Client: The target is a MORN repeat variant from Bacillota: MEIKVLTKEYVLNNGVDFEELWNEYCSDRILDKPENEGGKPFTGLVYELYNNNELNYYCFYKDGFEHGDYVEFYENGNIQSAQYMKYGSIVGKEETWFKSGMLKSVAEYEYGVCLNLKEWNEKGVLIKEKLEPTEDDLKIINSQKDWYKSIGME

The starting design is an 88-residue minibinder: KTFLDQLVENGYLTEEEAEQAKEVFEKHPEDPKGYANARRMALKEGFQEGLNVLEIKKQRALTIIDFGKKSAEEREEAKKEINRKRKQ

Computed backbone of the complex, before any changes:
């Protein structure tokens, strides 16, 4: 995955703060205003700020679910993680970094389940590795597929 | 099928726990901001801990159940704490 990281300025000018959004009744779906006030599933760019007003993360939403680039930052502005989501679940490649900027991990996901992972310490030494999904991982993936089908999001 | 039903089917919640969470949604429909914040917190903590997607959904469900055990004042304090943690 090669990802373009949006600037803080772009995100603040084009997104909405998560504080402005609302939960749909008994659901994972996020609305643009309270459901009893005619709220509709939100589509667009969402962000949150740290208490020091630095960008915490941004994520794209589609029809009330995380869908698109999801990028997290450290409070000093350095990138912490980059991933892609579909309907609220991580898919594809994820990369994470230490606060120093050194690569910390790479992983691949399907339906929000990690298929493989490599993690290094700050000296670049491999300290953790997952080569393939387990049987339990595959069962969870199937459960996710069934769940998405049941809510109309094949 | 709700995410609660999915959790029961996979052994992450009991049927009793799922019913408790559904009852909280039904009894406190006025707390949609708190539910949204709980979801965001579960995602944040789950990514930090390396949890799979069902473990993350379970954490959200348990937070919802815990809301149902609190008084109105305690729920407001819990929502403020979740909001504070999200911004750290």

How does it sit on the target?

Consultant: Every structure and binding effect discussed here is computed, not measured. The binder's third helix lies across aromatic and acidic target residues. Its Arg40 rests against Phe18, Tyr57 and Tyr70, its Phe47 lies by Ile90, and its Lys33 reaches the target backbone at Glu19 and Leu21. The binder's first and fourth helices meet the target helix around Gln144, its second touches Tyr25 and Cys26, and its fifth pairs with Glu19 and Glu48.

Client: What happens with K33V/R40M?

Consultant: Binder Lys33 hydrogen-bonds to the backbone of target Glu19 and Leu21 and leans on Trp22. Binder Arg40, besides its aromatic packing, forms salt bridges with target Glu48 and Glu66 and hydrogen bonds with Tyr57 and Tyr70. The predicted effect is strongly negative, so the baseline stays. The candidate has no reliable placement from which to read contacts. Both mutations remove a charge and hydrogen-bond donors, which may explain it, but their shares cannot be separated.

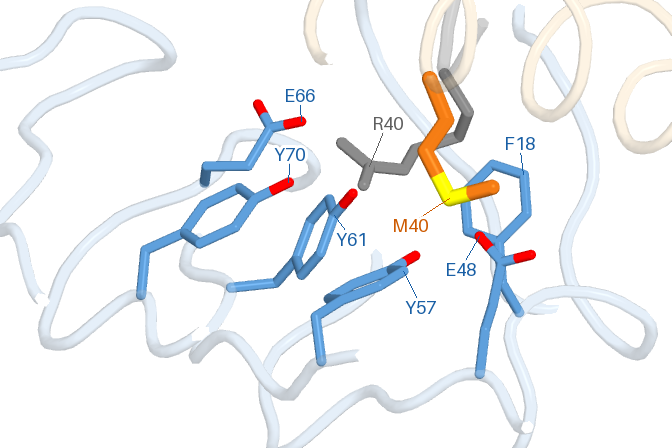
R40M overlaid on the baseline's pose, with the old side chain gray, the new one orange, and target residues including Phe18, Glu48 and Glu66 blue. Each close-up shows one of several predicted models, with close polar atoms joined by dashes; the text follows the consensus of the predictions, so the two can differ.

Client: And Q6T/K33I?

Consultant: Binder Gln6 hydrogen-bonds to target Ser143 and Gln144 and lies against Trp147, while Lys33 holds the backbone just described. Predicted binding is much weaker, and the pair is dropped. The binding arrangement becomes uncertain. Threonine may be too short for glutamine's partners, and isoleucine's side chain cannot donate hydrogen bonds.

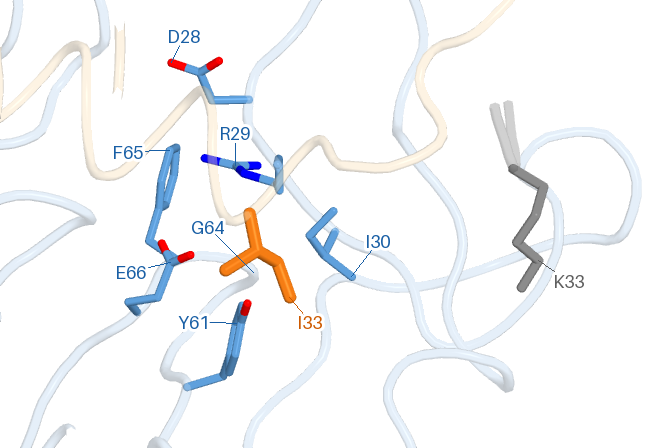
K33I overlaid on the baseline's pose, with target residues including Asp28, Ile30, Tyr61 and Glu66.

Client: What about R40K/R60G?

Consultant: Binder Arg40 occupies the aromatic, acidic patch, and Arg60, on the fourth helix, bonds to target Asn23, the Ser27 backbone and Asp28. This candidate is predicted to destabilize the complex greatly and is set aside. Again, no dependable pose emerges. Lysine keeps the charge but lacks arginine's flat guanidinium group, while glycine removes a side chain and can loosen a helix. Either could contribute.

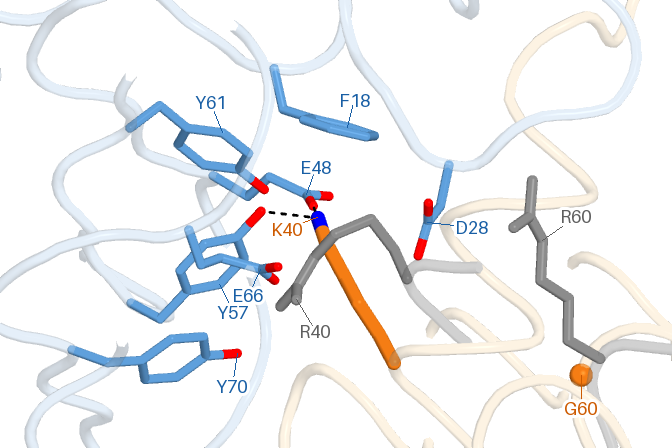
R40K/R60G with target residues including Phe18, Asp28, Glu48 and Tyr70.

Client: How does P32A/A36K fare?

Consultant: Both sit on the binder's third helix, where Pro32 touches target Trp22 and Asn23, and Ala36 touches Phe18. The predicted effect is strongly positive, and this becomes the baseline. Binder Lys36 hydrogen-bonds to the backbone of target Phe18, Glu19 and Leu21 and lies along Phe18, Leu21 and Trp22, whereas Ala32 only grazes Asn23. Elsewhere, packing appears at target Ile30 and Met85, while some bonding to Ser143 and Gln144 goes.

Backbone carbonyls exposed at a helix end suit a lysine's positive tip, and its carbon chain can cover nearby nonpolar groups. That is a plausible reason, although the mutations arrive together.

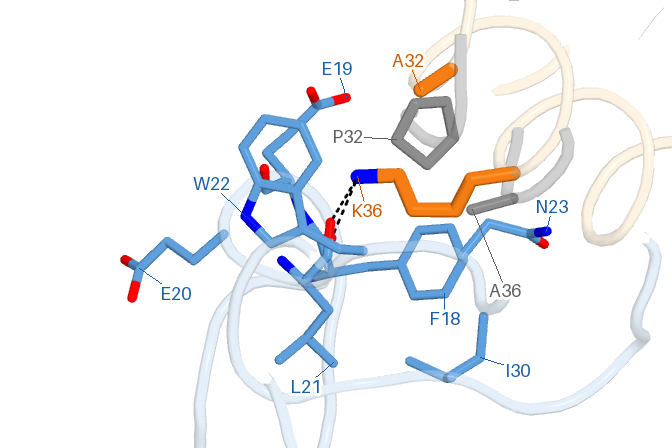
P32A/A36K with target residues including Phe18, Glu19, Leu21, Trp22 and Asn23.

Client: What does G34Y/R60Y do?

Consultant: Binder Gly34, on the third helix, has no lasting target contact, and Arg60 bonds to target Asn23, Ser27 and Asp28. Predicted binding is stronger, so both mutations join the baseline. Binder Tyr60 keeps the Ser27 backbone bond and rests against Asp28 without the salt bridge. Binder Tyr34 still has no steady partner. The contacts don't clearly explain the gain, though replacing glycine might steady the helix.

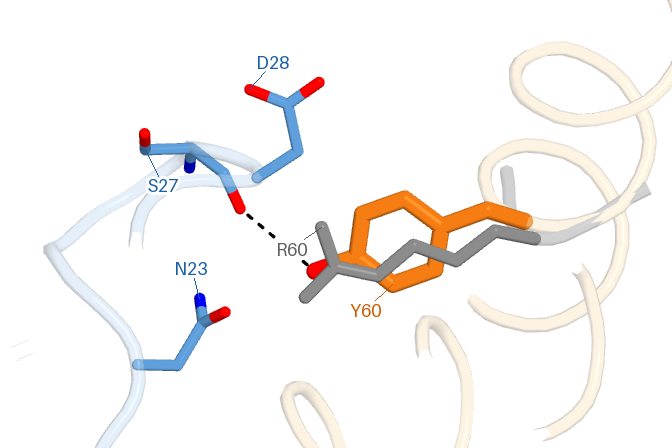
R60Y with target Asn23, Ser27 and Asp28.

Client: And R40K/K57R?

Consultant: In this baseline, binder Arg40 bridges target Glu48 and Glu72, bonds to Tyr70 and retains its aromatic packing. Binder Lys57, on the fourth helix, only brushes target Asp28, Gln144 and Trp147. The predicted effect is negative, and neither is kept. Arg57 gains bonds to Asp28 and Gln144, but Lys40 turns to target Tyr61 and Glu66, leaving Glu48, Glu72 and Tyr70. Charge alone seems insufficient at position 40.

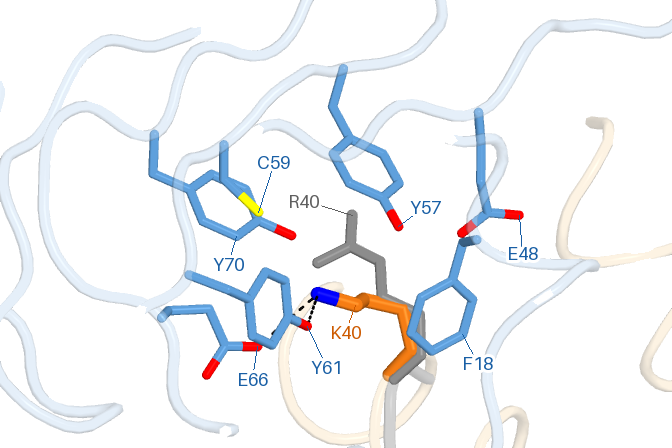
R40K with target residues including Glu48, Tyr61, Glu66 and Tyr70.

Client: What comes of F25R/R86H?

Consultant: Binder Phe25, on the second helix, lies against target Tyr25 and Cys26. Binder Arg86, on the fifth, forms salt bridges with target Glu19 and Glu48. The pair is predicted to destabilize the complex, so the baseline holds. Arg25 hydrogen-bonds to target Asn23 and nearby backbone but leaves Tyr25. His86 touches Phe18 and hydrogen-bonds to Glu48, without the salt bridges. The new bonds apparently fail to repay the lost ring packing and charge pairing.

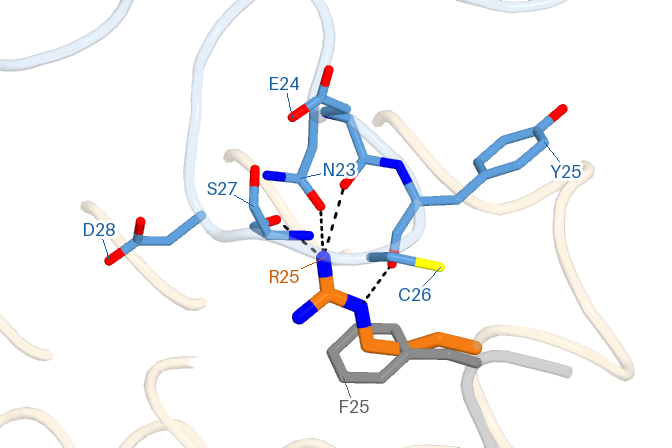
F25R with the target segment from Asn23 to Asp28.

Client: How about K33G/R40V?

Consultant: Binder Lys33 still holds the target backbone at Glu19 and Leu21, and Arg40 spans Glu48 and Glu72. Predicted binding is weaker, and the candidate is dropped. Gly33 loses steady contact, while Val40 keeps only packing against target Phe18 and Tyr57. Binder Lys44 picks up Glu72, but that seems not to compensate for the missing polar contacts.

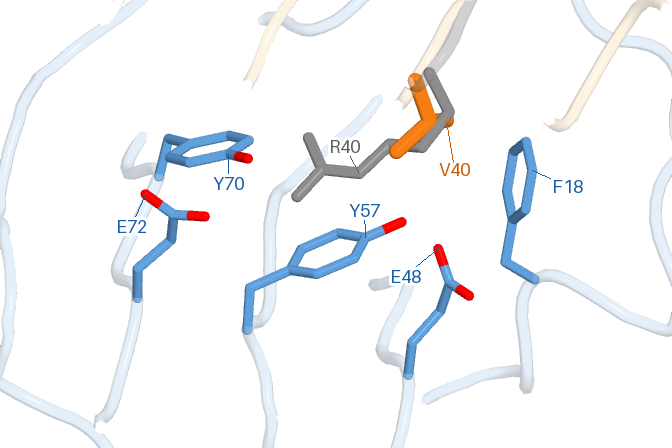
R40V with target Phe18, Glu48, Tyr57, Tyr70 and Glu72.

Client: What is predicted for R40I/F47W?

Consultant: Binder Arg40 has the same partners, and Phe47 nestles against target Tyr70, Gln83, Met85 and Ile90. The predicted effect is negative, leaving the baseline in place. Trp47 keeps that packing except at Gln83. Ile40 touches target Phe18 and Tyr57 but cannot pair with the glutamates, a likely cost, although tryptophan may share the blame.

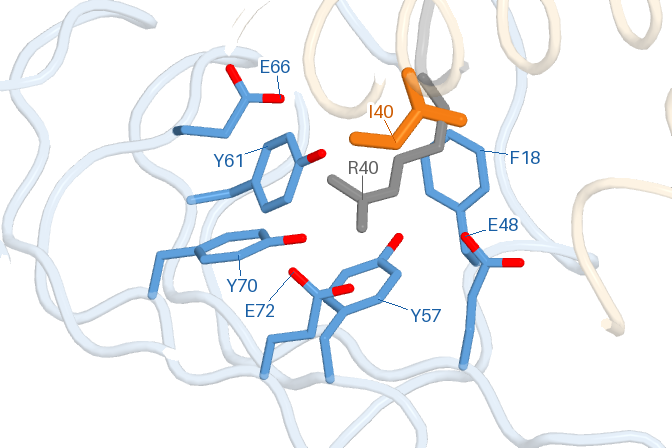
R40I with target residues including Phe18, Glu48, Tyr57 and Glu72.

Client: And R40H/L54S?

Consultant: Alongside Arg40, this changes binder Leu54, which touches target Ile140 from the fourth helix. Binding is predicted to be weaker, so neither carries forward. Ser54 still touches Ile140. His40 keeps the aromatic packing and hydrogen-bonds to target Tyr57 and Tyr70, yet makes no salt bridges. This suggests the patch needs charge and reach as well as a flat group.

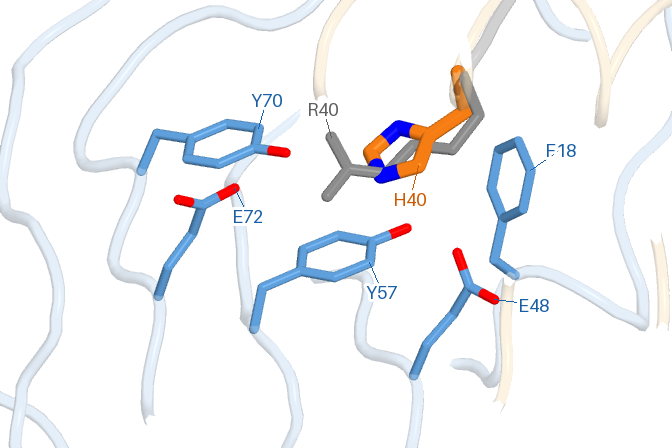
R40H with target Phe18, Glu48, Tyr57, Tyr70 and Glu72.

Client: What about Q6N/Q48E?

Consultant: Binder Gln6 bonds to target Gln144 and rests on Trp147, while binder Gln48 skims target Gln80. Predicted binding is essentially unchanged, and the baseline stays. Asn6 preserves those contacts, so a shorter amide seems adequate. The binder's new Glu48 sits near the like-charged target Glu72, perhaps offset by a new salt bridge from binder Lys57 to target Asp28.

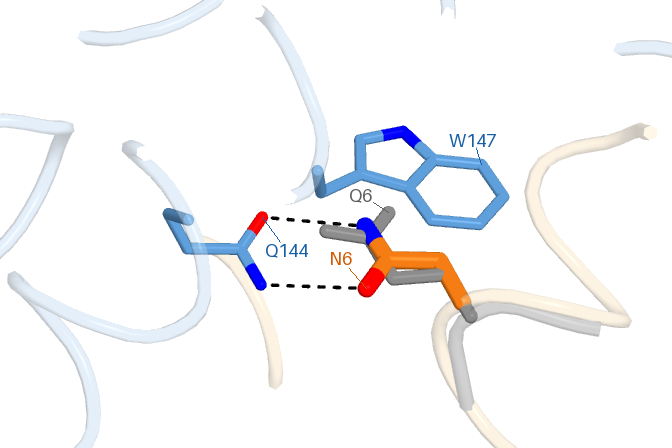
Q6N with target Gln144 and Trp147.

Client: How does L54V/Q88E compare?

Consultant: Binder Leu54 contacts target Ile140, and the terminal Gln88 hardly reaches target Tyr50. The predicted effect is about neutral, and the pair is not adopted. Val54 only grazes target Ile140 and Gln144, and Glu88 remains peripheral. Neither original side chain appears to contribute much.

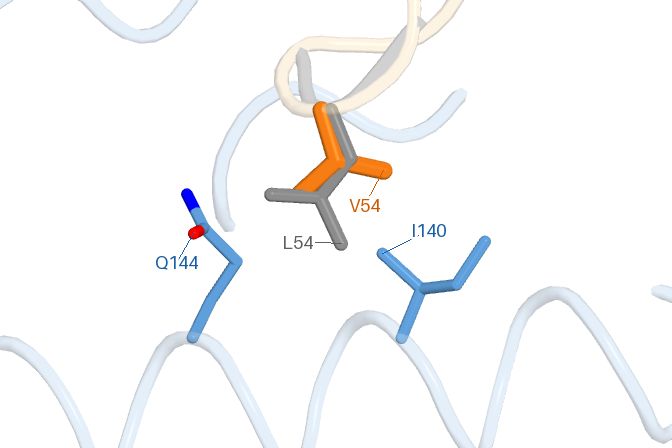
L54V with target Ile140 and Gln144.

Client: And F25Y/Q48E?

Consultant: Binder Phe25 covers target Tyr25 and Cys26, and Gln48 lightly meets target Gln80. Predicted stability is about the same, so the baseline remains. The new tyrosine packs as phenylalanine does, and the glutamate stays marginal. Keeping the ring probably preserves what this loop needs.

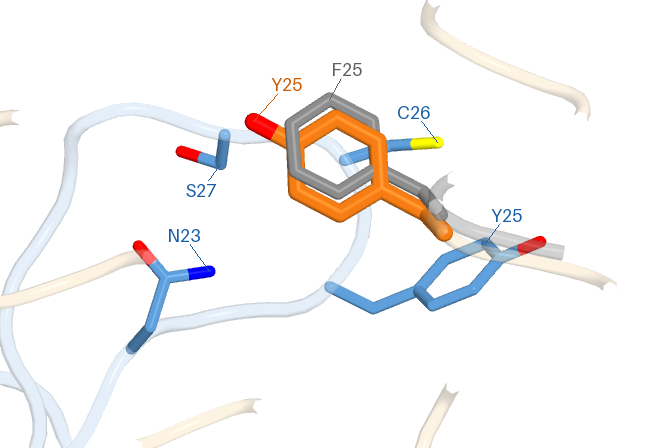
F25Y with target Asn23, Tyr25, Cys26 and Ser27.

Client: What happens with K33F/Y60T?

Consultant: Binder Lys33 engages target Glu19, Leu21 and Trp22, and Tyr60 engages target Ser27 and Asp28. There is little change in predicted binding, and the baseline is retained. Neither new residue holds a steady contact, though binder Ala32 gains packing with Trp22 and binder Arg39 a salt bridge with Asp28. Lys33 may be dispensable here because Lys36 holds the same stretch of backbone.

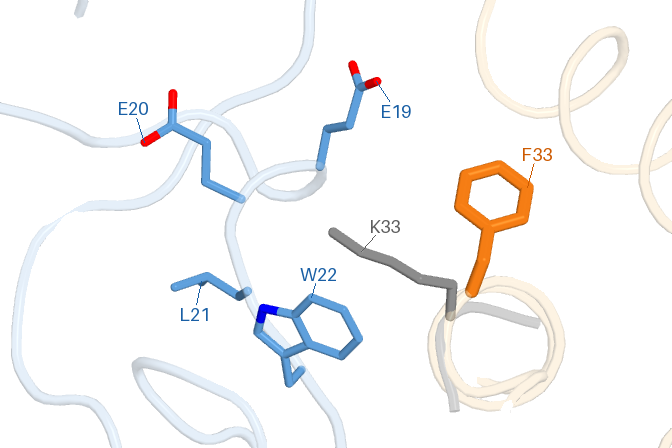
K33F with target Glu19, Glu20, Leu21 and Trp22.

Client: What does F3H/K36S do?

Consultant: Binder Phe3, on the first helix, lies against target Ser27 and Asp28, and Lys36 bonds to the backbone of target Phe18, Glu19 and Leu21. The candidate is predicted to destabilize the complex severely and is discarded. His3 keeps the same partners. Ser36 touches target Phe18, Trp22 and Asn23 but makes none of the backbone bonds. Its short reach is the likelier cause, although neither mutation appears alone.

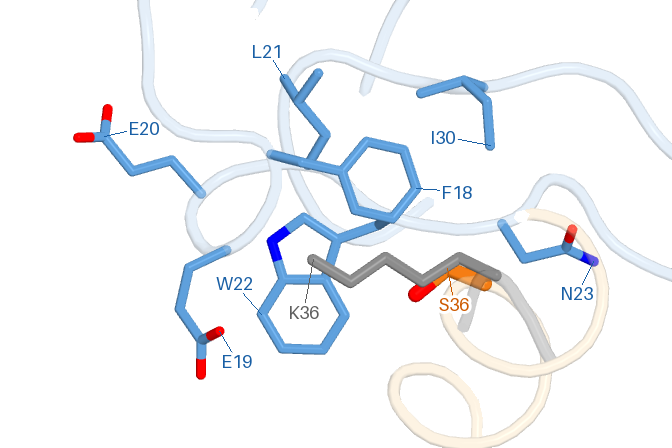
K36S with target residues including Phe18, Glu19, Leu21, Trp22 and Asn23.

Client: How about A32S/F47R?

Consultant: Binder Ala32 brushes target Trp22 and Asn23, and Phe47 sits against target Tyr70, Gln83, Met85 and Ile90. The predicted effect is roughly neutral, so the baseline stands. Ser32 bonds to the Asn23 backbone. Arg47 keeps Ile90, forms a salt bridge with target Glu94 and hydrogen-bonds to Tyr109. These polar contacts may balance the lost packing.

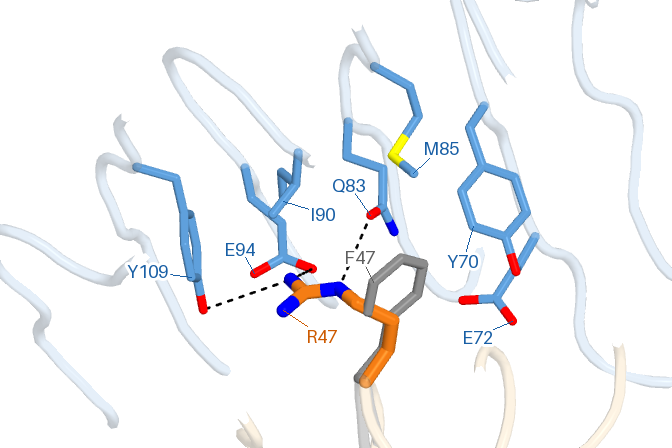
F47R with target residues including Tyr70, Ile90, Glu94 and Tyr109.

Client: Which design is best overall?

Consultant: The one carrying P32A/G34Y/A36K/R60Y, whose modelled interface is confident and whose predicted binding is much stronger than the starting design's: KTFLDQLVENGYLTEEEAEQAKEVFEKHPEDAKYYKNARRMALKEGFQEGLNVLEIKKQYALTIIDFGKKSAEEREEAKKEINRKRKQ

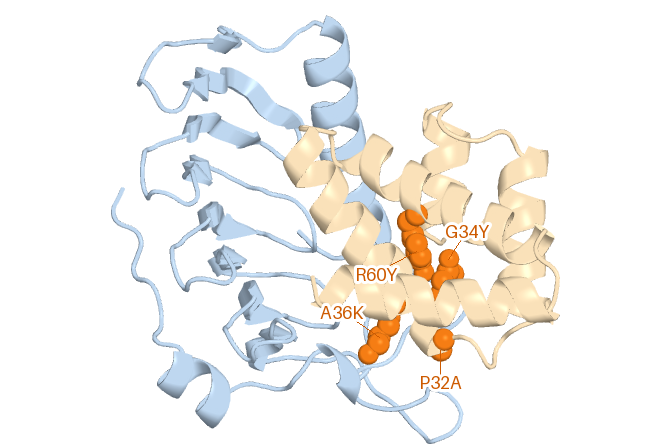
The whole final complex, with the target pale blue, the binder pale orange, and side chains that differ from the start as orange spheres.

Client: So what does this target want from a binder?

Consultant: The predictions favor long, positive side chains at binder positions 36 and 40. Lysine at 36 reaches the target backbone from Phe18 to Leu21. Arginine at 40 combines packing against target Phe18, Tyr57 and Tyr70 with salt bridges to nearby glutamates. They also favor keeping an aromatic ring at binder position 25 and arginine at 86, along with the tyrosine pair at 34 and 60. Because the mutations come in pairs, these assignments are inferences.

There is more latitude elsewhere in the binder: position 6 accepts either amide, 47 phenylalanine or arginine, and 54 valine, while 33 and 60 can change together with Lys36 present. The predictions argue against shortening Lys36, or trading Arg40 for a nonpolar residue, histidine or even lysine.